Q: How does a small helical binder grip a surface where hydrophobic side chains lie among lysines, arginines and acids? It has to cover the greasy parts without stranding a charge away from water. The target here is the ribonuclease VapC from a Candidatus Woesearchaeota archaeon.

Target: MRCLDTTFLIDLLKGRREAVKKSMELDNDLEVFTTEINIFEVLYGIFRDKAINSEKELENAKKLFDRLRILPLRGEATVRSAGIAGELTRKGLTIDPHDCISAGISLANGVTVIVTRNKDHFSRIKGLGVETY

Starting minibinder: DRARMQALAREMAALIDRLAEAGEGGGSVDDLFEEIRRTLSPAELAELVRRLRRAYEAYRRLYEERQRRSPSRRPPPPSIAAAVAEIFLDRLD

Structure prediction before any mutation:
């Protein structure tokens, strides 16, 4: 079971060959996951690009999201996310809070591998496997 | 059936890979679909798009029929190849 992070989703929507090829490997999985914070980041990127014609980009993002199991930020995921962020902060290992949240959601749901372009961001999180593309 | 859907997913994947390969030529990654149009002849592009559309539509029909025959509380998600195919068709057709 693998969770797709924001960087992978964006590269896939742009049609980047490396992301396309990785996504075809993922079709061997029964379920492929992402989190609501990753959805937020993709949508934020579309809205902030001053894309007056962003309607097509939003439609295409929804086509991809509809194929994924979207994990919510609630309950144990919230606690796990805060714990990851707090521990890394105490150690002076600052990473983007959104990455901590996506990892916390993923781990709380038993999804222990994240697919990302940013291996270094996630490699500091215990119990999380990281696949690049 | 499941085996046929898998074969269609593999066919979509191969066609998408061919299209994505054509998009690598320009160096600019933000214009990938424009690069595909520039790199392939109109006839080559039309043929790949036609084949991708046919495979996608066949896959979608089978997926929807399977869901009608065996309703589930948590149906298996459709192929990611199908999602990517739909995106490519929207951008290239």
């Amino acid at each position: 079971m693998r969770c797709l992070d924001t960087t992978f989703l964006i590269d896939l929507l742009k049609g980047r060959r490396e992301a396309v090829k990785k996504s075809m490997e993922l079709d061997n999985d029964l379920e492929v996951f992402t989190t609501e914070i990753n959805i937020f980041e993709v949508l934020y990127g579309i809205f902030r690009d001053k894309a007056i014609n962003s309607e097509k980009e939003l439609e295409n993002a929804k086509k991809l999201f509809d194929r994924l199991r979207i994990l919510p930020l609630r309950g144990e995921a919230t606690v796990r996310s805060a714990g990851i962020a707090g521990e890394l902060t105490r150690k002076g290992l600052t990473i983007d809070p959104h990455d901590c949240i996506s990892a916390g959601i993923s781990l709380a749901n038993g999804v222990t591998v994240i697919v990302t372009r940013n291996k270094d961001h996630f490699s500091r999180i215990k119990g999380l496997g990281v696949e690049t593309y | 059936d499941r085996a046929r859907m898998q074969a269609l997913a593999r066919e979509m994947a191969a066609l998408i890979d061919r299209l994505a390969e054509a998009g690598e030529g320009g160096g600019s990654v933000d214009d990938l679909f424009e690069e595909i149009r520039r790199t392939l002849s109109p006839a080559e592009l039309a043929e790949l798009v036609r084949r991708l559309r046919r495979a996608y539509e066949a896959y979608r029909r089978l997926y929807e029929e399977r869901q009608r025959r065996s309703p589930s509380r948590r149906p298996p998600p459709p192929s990611i190849a199908a999602a990517v195919a739909e995106i490519f068709l929207d951008r290239l057709d």

A: The structures and binding effects are all predictions, as none of these binders has been made or assayed. At the start, binder helix 1 lies against target R17, V20 and M24, helix 2 meets target K14 and G15, and helix 4 runs from target D27 past R67, K63 and N60.

Q: What does I87→D do in helix 4?

A: Predicted binding is greatly reduced. The isoleucine rests against target N60 and K63, while the aspartate mutant has no reliably modelled placement. Despite the nearby lysine, this spot probably needs nonpolar bulk more than a short acid.

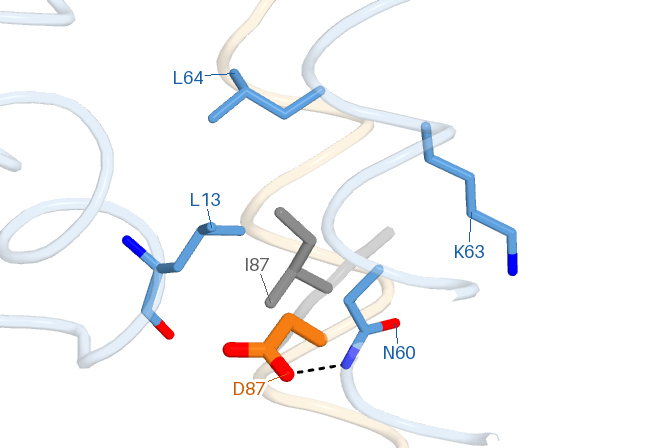
I87→D beside target N60 and K63, with the old side chain gray, the new one orange and target residues blue. These views use one predicted model apiece and draw its polar contacts as dashes; the discussion ignores those that don't recur across predictions.

Q: And A13→L in helix 1?

A: Predicted affinity is lower than for the starting design. Alanine and leucine both touch target M24, so the extra bulk finds no new partner and may fit awkwardly.

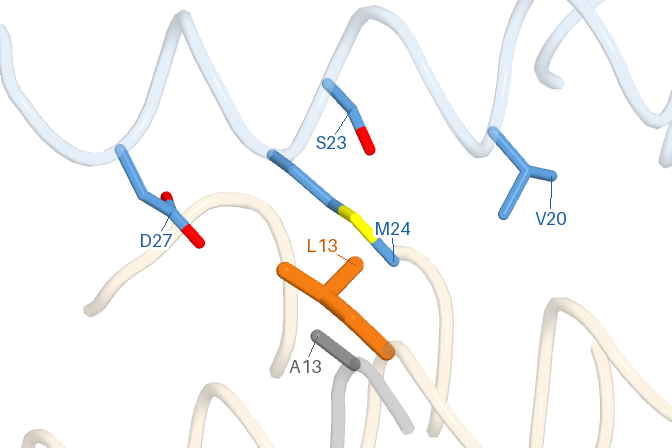
A13→L near target V20 and M24.

Q: What about reversing a helix 1 charge with R10→E?

A: Predicted binding is improved, and this mutant becomes the current lead. The arginine has no lasting contact, whereas glutamate lies against target M24. The binder shifts, bringing its I16 and A20 onto target G15, while its D17 still touches target R17 but loses their salt bridge. Less positive charge may suit this basic stretch of the target, though E10 forms no salt bridge itself.

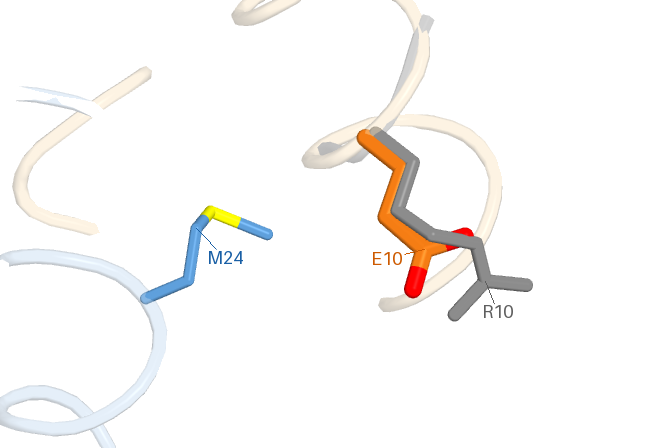
R10→E by target M24, with the old binder overlaid on the new pose.

Q: How does P78→N fare, in the loop before helix 4?

A: By the model, it is less likely to bind than the current lead. The backbone hydrogen bond with target R67 survives, but binder E10 leaves target M24, and binder G27 and V29 leave target K14, despite gains at target V20 and D27. Proline's stiffness may help hold this particular pose.

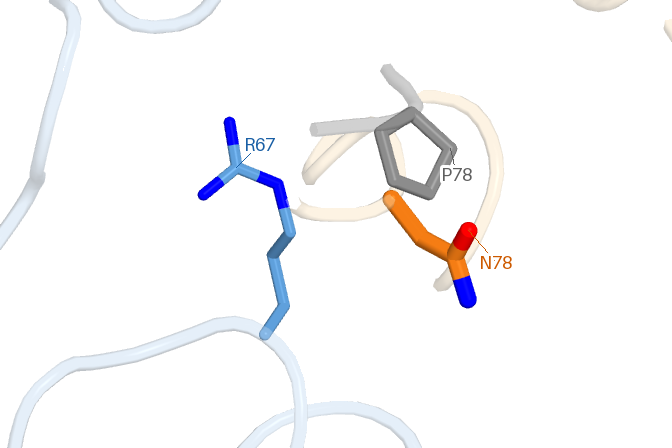
P78→N next to target R67.

Q: What happens with E10→Y + R74→A + P75→K + I80→L?

A: Predicted affinity is much lower. Tyrosine gives up the contact with target M24, alanine removes a loop salt bridge to target E31, and position 75 stays unengaged. In helix 4, leucine keeps target S23 and the backbone bond to D27, but trades L12 and R67 for L26. Any of these losses could contribute.

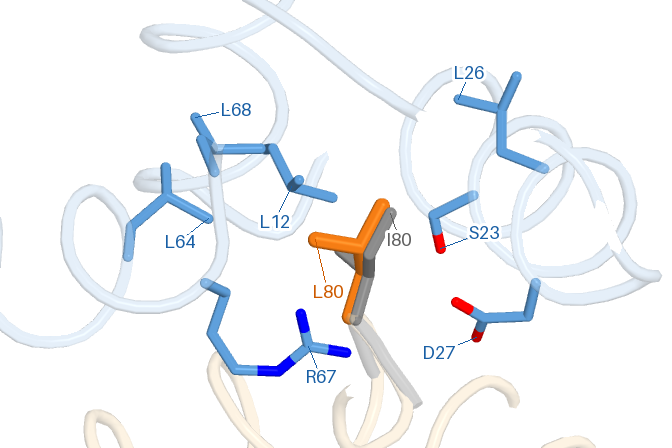
I80→L among target L12, S23, L26, D27 and R67.

Q: And A13→V + D17→A + D30→S + A81→L?

A: Predicted affinity is higher, so all four join E10 in the current lead. Valine sits against target V20, K21 and M24, where alanine only grazes V20 and M24. A17 still touches target R17, which now pairs with binder E21. In helix 2, serine removes an acid from beside target E57, hydrogen-bonds to target D49 and meets I52. L81 makes a backbone hydrogen bond to target D27. Closer packing and less repulsion are both plausible causes, but no single mutation can take the credit.

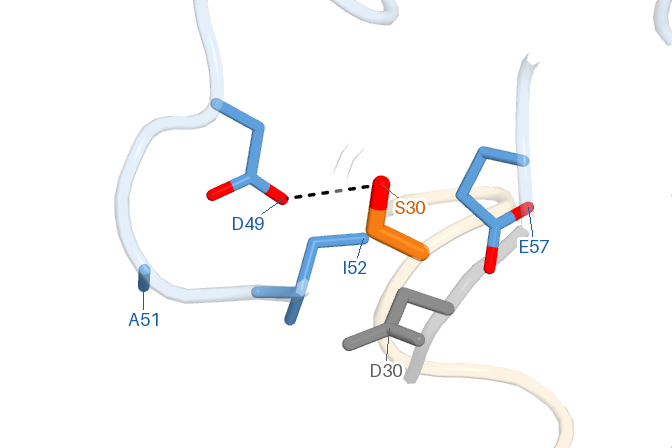
D30→S near target D49, I52 and E57.

Q: What comes of I16→L + A17→L + G27→H + I80→Y?

A: This mutant is far less likely to bind, by the model. L16 loses target G15, L17 adds target V20, and histidine drops glycine's faint touch on target K14. Tyrosine exchanges target S23, V32 and L68 for L26 and R67, losing the backbone bond to D27. The binder moves and its V13 leaves target V20 and K21, perhaps because the added bulk cannot fit the earlier pose.

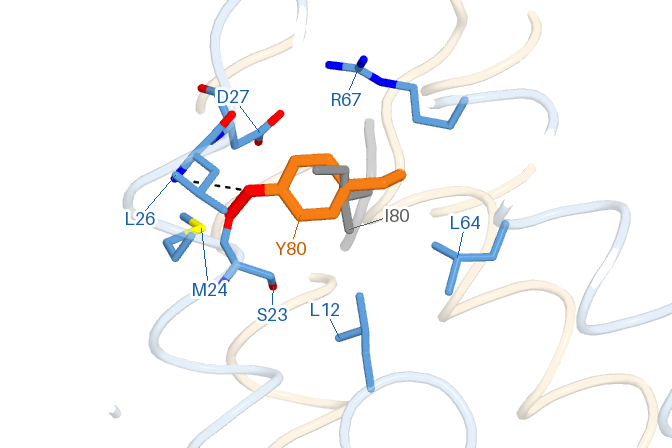
I80→Y among target S23, L26, D27 and R67.

Q: How about A83→T in helix 4?

A: Predicted binding is essentially unchanged, and alanine stays. The contact moves from target R67 to K63, which binder I87 releases, apparently an even exchange.

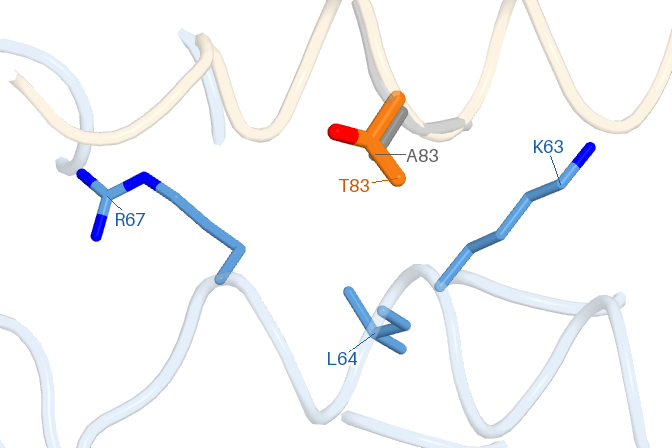
A83→T beside target K63, L64 and R67.

Q: What does A9→I + V13→L + V29→K + P78→W do?

A: Predicted binding is sharply reduced. I9 and L13 keep the same partners around target M24, and W78 meets target R67 through a backbone hydrogen bond. Lysine abandons valine's place against target L13 and K14 and only brushes A51. Repulsion from target K14 is possible, and leucine at binder position 13 is already unfavorable alone in the starting design.

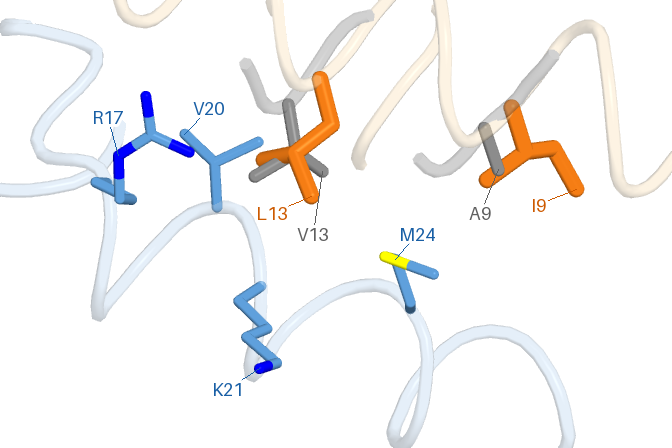
V13→L and A9→I facing target V20, K21 and M24.

Q: And V29→L + S30→P + D31→A + A83→T?

A: Predicted affinity is about the same, so the current lead stands. Leucine preserves the contacts with target L13 and K14. Proline loses the hydrogen bond to target D49 but nestles against D49, A51 and E57, which may compensate. Position 31 stays unengaged, and T83 again turns to target K63.

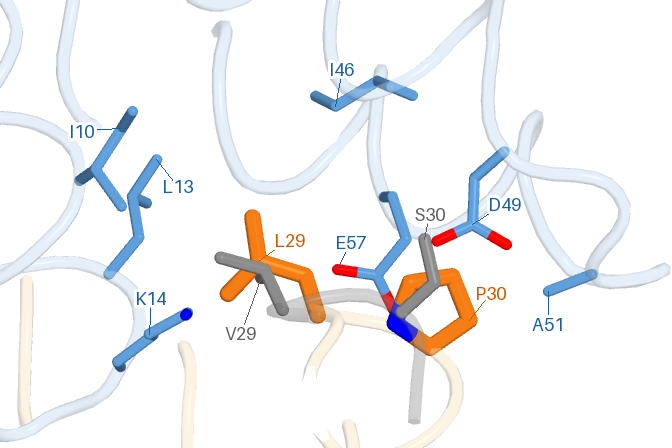
S30→P and V29→L near target L13, K14, D49 and E57.

Q: What about A14→D in helix 1?

A: Predicted binding holds level, and the mutation is not kept. Aspartate turns a glancing contact with target R17 into a salt bridge, and binder E34 pairs with target K50. Surface ion pairs may only just repay the cost of shedding water.

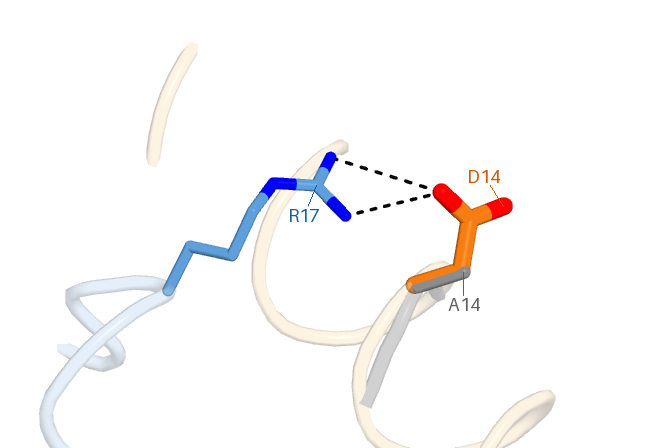
A14→D next to target R17.

Q: How does V13→A + S30→D + I80→F + I87→Y fare?

A: Predicted affinity is far lower. Alanine retreats from target V20, K21 and M24, and aspartate returns a negative charge to the vicinity of target E57. F80 keeps its backbone bond and spreads more widely, reaching target L4, L26 and L64, while Y87 trades target K63 for L13 and A61. The broader aromatic contacts do not rescue the mutant, though the two reversions could be responsible for the drop.

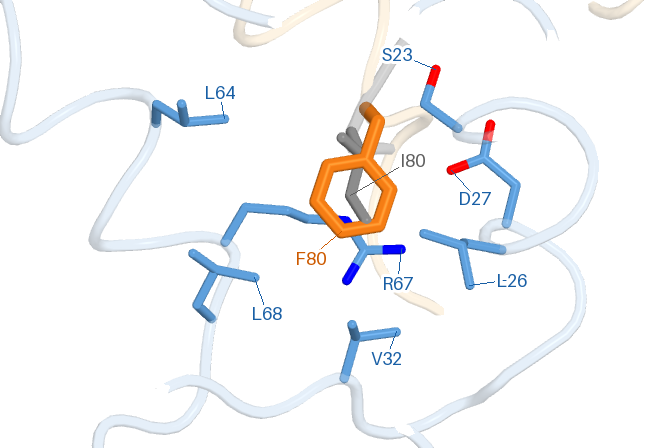
I80→F among target S23, L26, V32, L64 and L68.

Q: What does P78→N do in the current lead?

A: Here predicted binding is roughly unchanged, and proline is retained. Asparagine replaces proline's packing against target R67 with a backbone hydrogen bond. The distant losses seen earlier do not recur, suggesting that the cost depends on the rest of the binder.

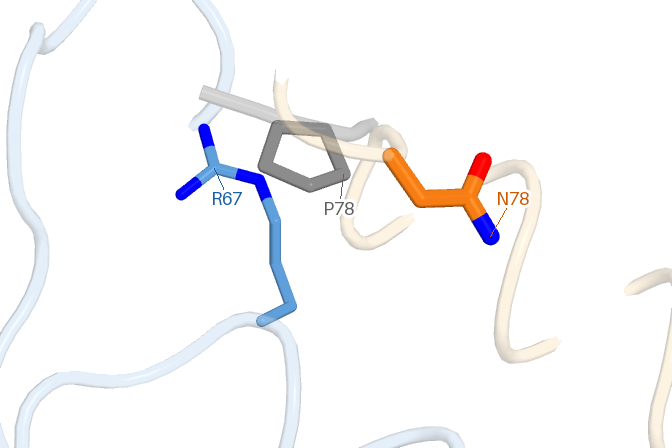
P78→N alongside target R67.

Q: And A17→V + V29→E + R74→L + L81→Y?

A: The model makes binding much less likely. V17 keeps target R17, but glutamate leaves target L13 and K14, and L74 leaves target L30. Tyrosine reaches target S23 and M24, while both it and binder S79 lose their hydrogen bonds to target D27. Losing those bonds or the nonpolar contact at position 29 could explain the drop.

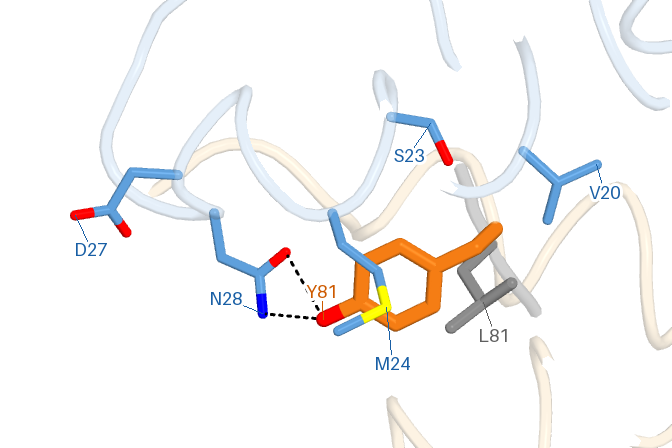
L81→Y near target S23, M24 and D27.

Q: What happens with L32→M in helix 2?

A: Predicted affinity is similar, so leucine stays. Both hydrophobic side chains lie against target K14, and new contacts between binder S30 and target E57 bring no evident benefit.

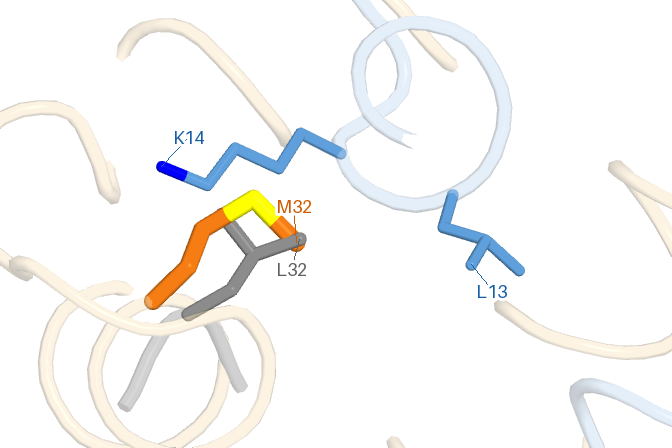
L32→M beside target L13 and K14.

Q: How about A20→R + E64→L + L81→A + D90→R?

A: Predicted binding is strongly reduced. R20 adds a hydrogen bond to the backbone of target K14, position 64 stays off the interface, and A81 keeps its bond to target D27 while touching M24. Binder D90's salt bridges to target K56 and K63 vanish. R90 pairs with target E59 and bonds to N60 instead, but puts positive charge beside K63. The bridge from binder E21 to target R17 also breaks. Charge mismatch is a reasonable suspect, though it is not isolated.

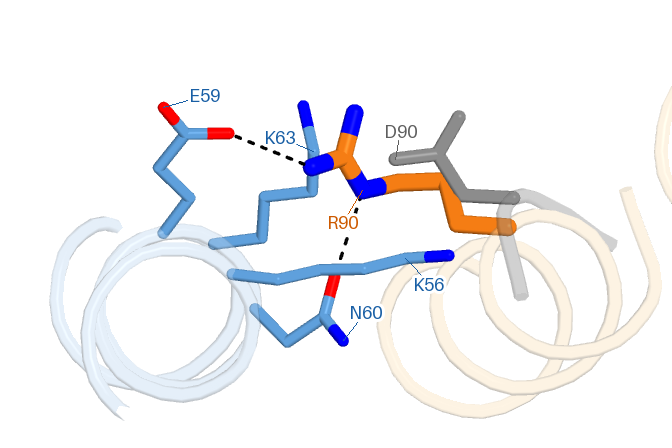
D90→R among target K56, E59, N60 and K63.

Q: And V29→T?

A: Predicted binding shows no real change, and valine stays. Threonine leaves target L13 and K14 and only skims D49 and A51, while binder Y59 gains a hydrogen bond to target D27. Losing valine's contacts can thus be tolerated, so that loss alone probably does not explain the mutants carrying K29 or E29.

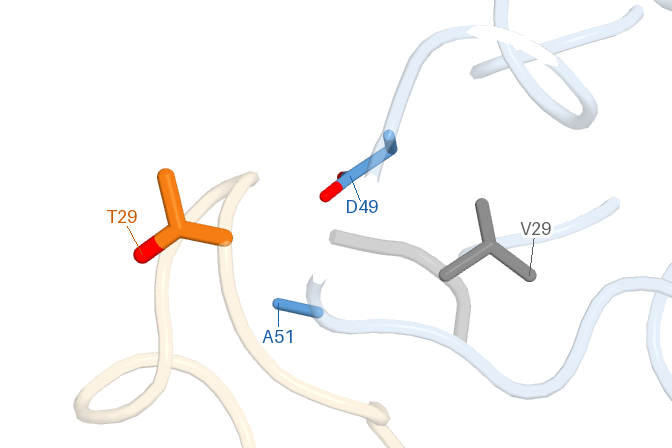
V29→T near target D49 and A51, with the old binder overlaid on the new pose.

Q: Which design comes out best?

A: The one carrying R10→E + A13→V + D17→A + D30→S + A81→L. Its predicted affinity is much higher than the starting design's, and its interface is modelled with confidence.

Final design: DRARMQALAEEMVALIARLAEAGEGGGSVSDLFEEIRRTLSPAELAELVRRLRRAYEAYRRLYEERQRRSPSRRPPPPSILAAVAEIFLDRLD

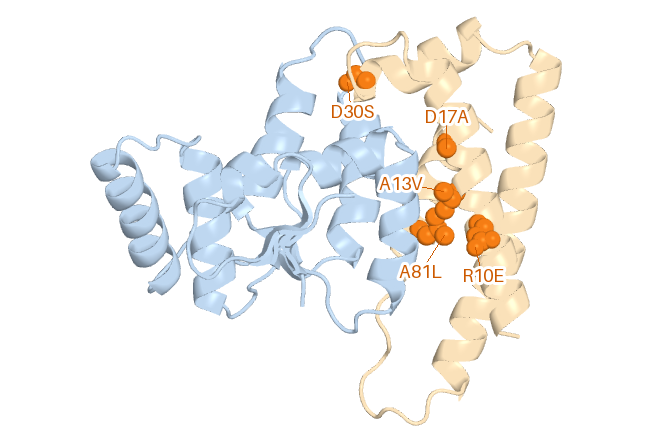
The final complex, with the target pale blue, the binder pale orange and side chains that differ from the start as orange spheres.

Q: What does this target want from a binder?

A: The predictions favor modest hydrophobic side chains bordered by acids. On helix 1, that means E10 and a compact V13 against target M24, I16 over target G15 and V20, and E21 paired with target R17. On helix 2, uncharged residues suit positions 29 and 30, with leucine or methionine at 32. Helix 4 sets I80 against target S23, V32 and L68, with the backbone at 80 and 81 bonded to target D27. Its nonpolar V84, I87 and F88 continue the interface, while E86 and D90 pair with target R67, K56 and K63.

The clearest things to avoid are aspartate at 87, leucine at 13 and arginine in place of glutamate at 10, each seen alone. Replacing I80, charging position 29, restoring aspartate at 30, or placing tyrosine at 81 or arginine at 90 also looks unfavorable, but that evidence comes only from combined mutations. An extra contact or salt bridge does not necessarily raise predicted affinity.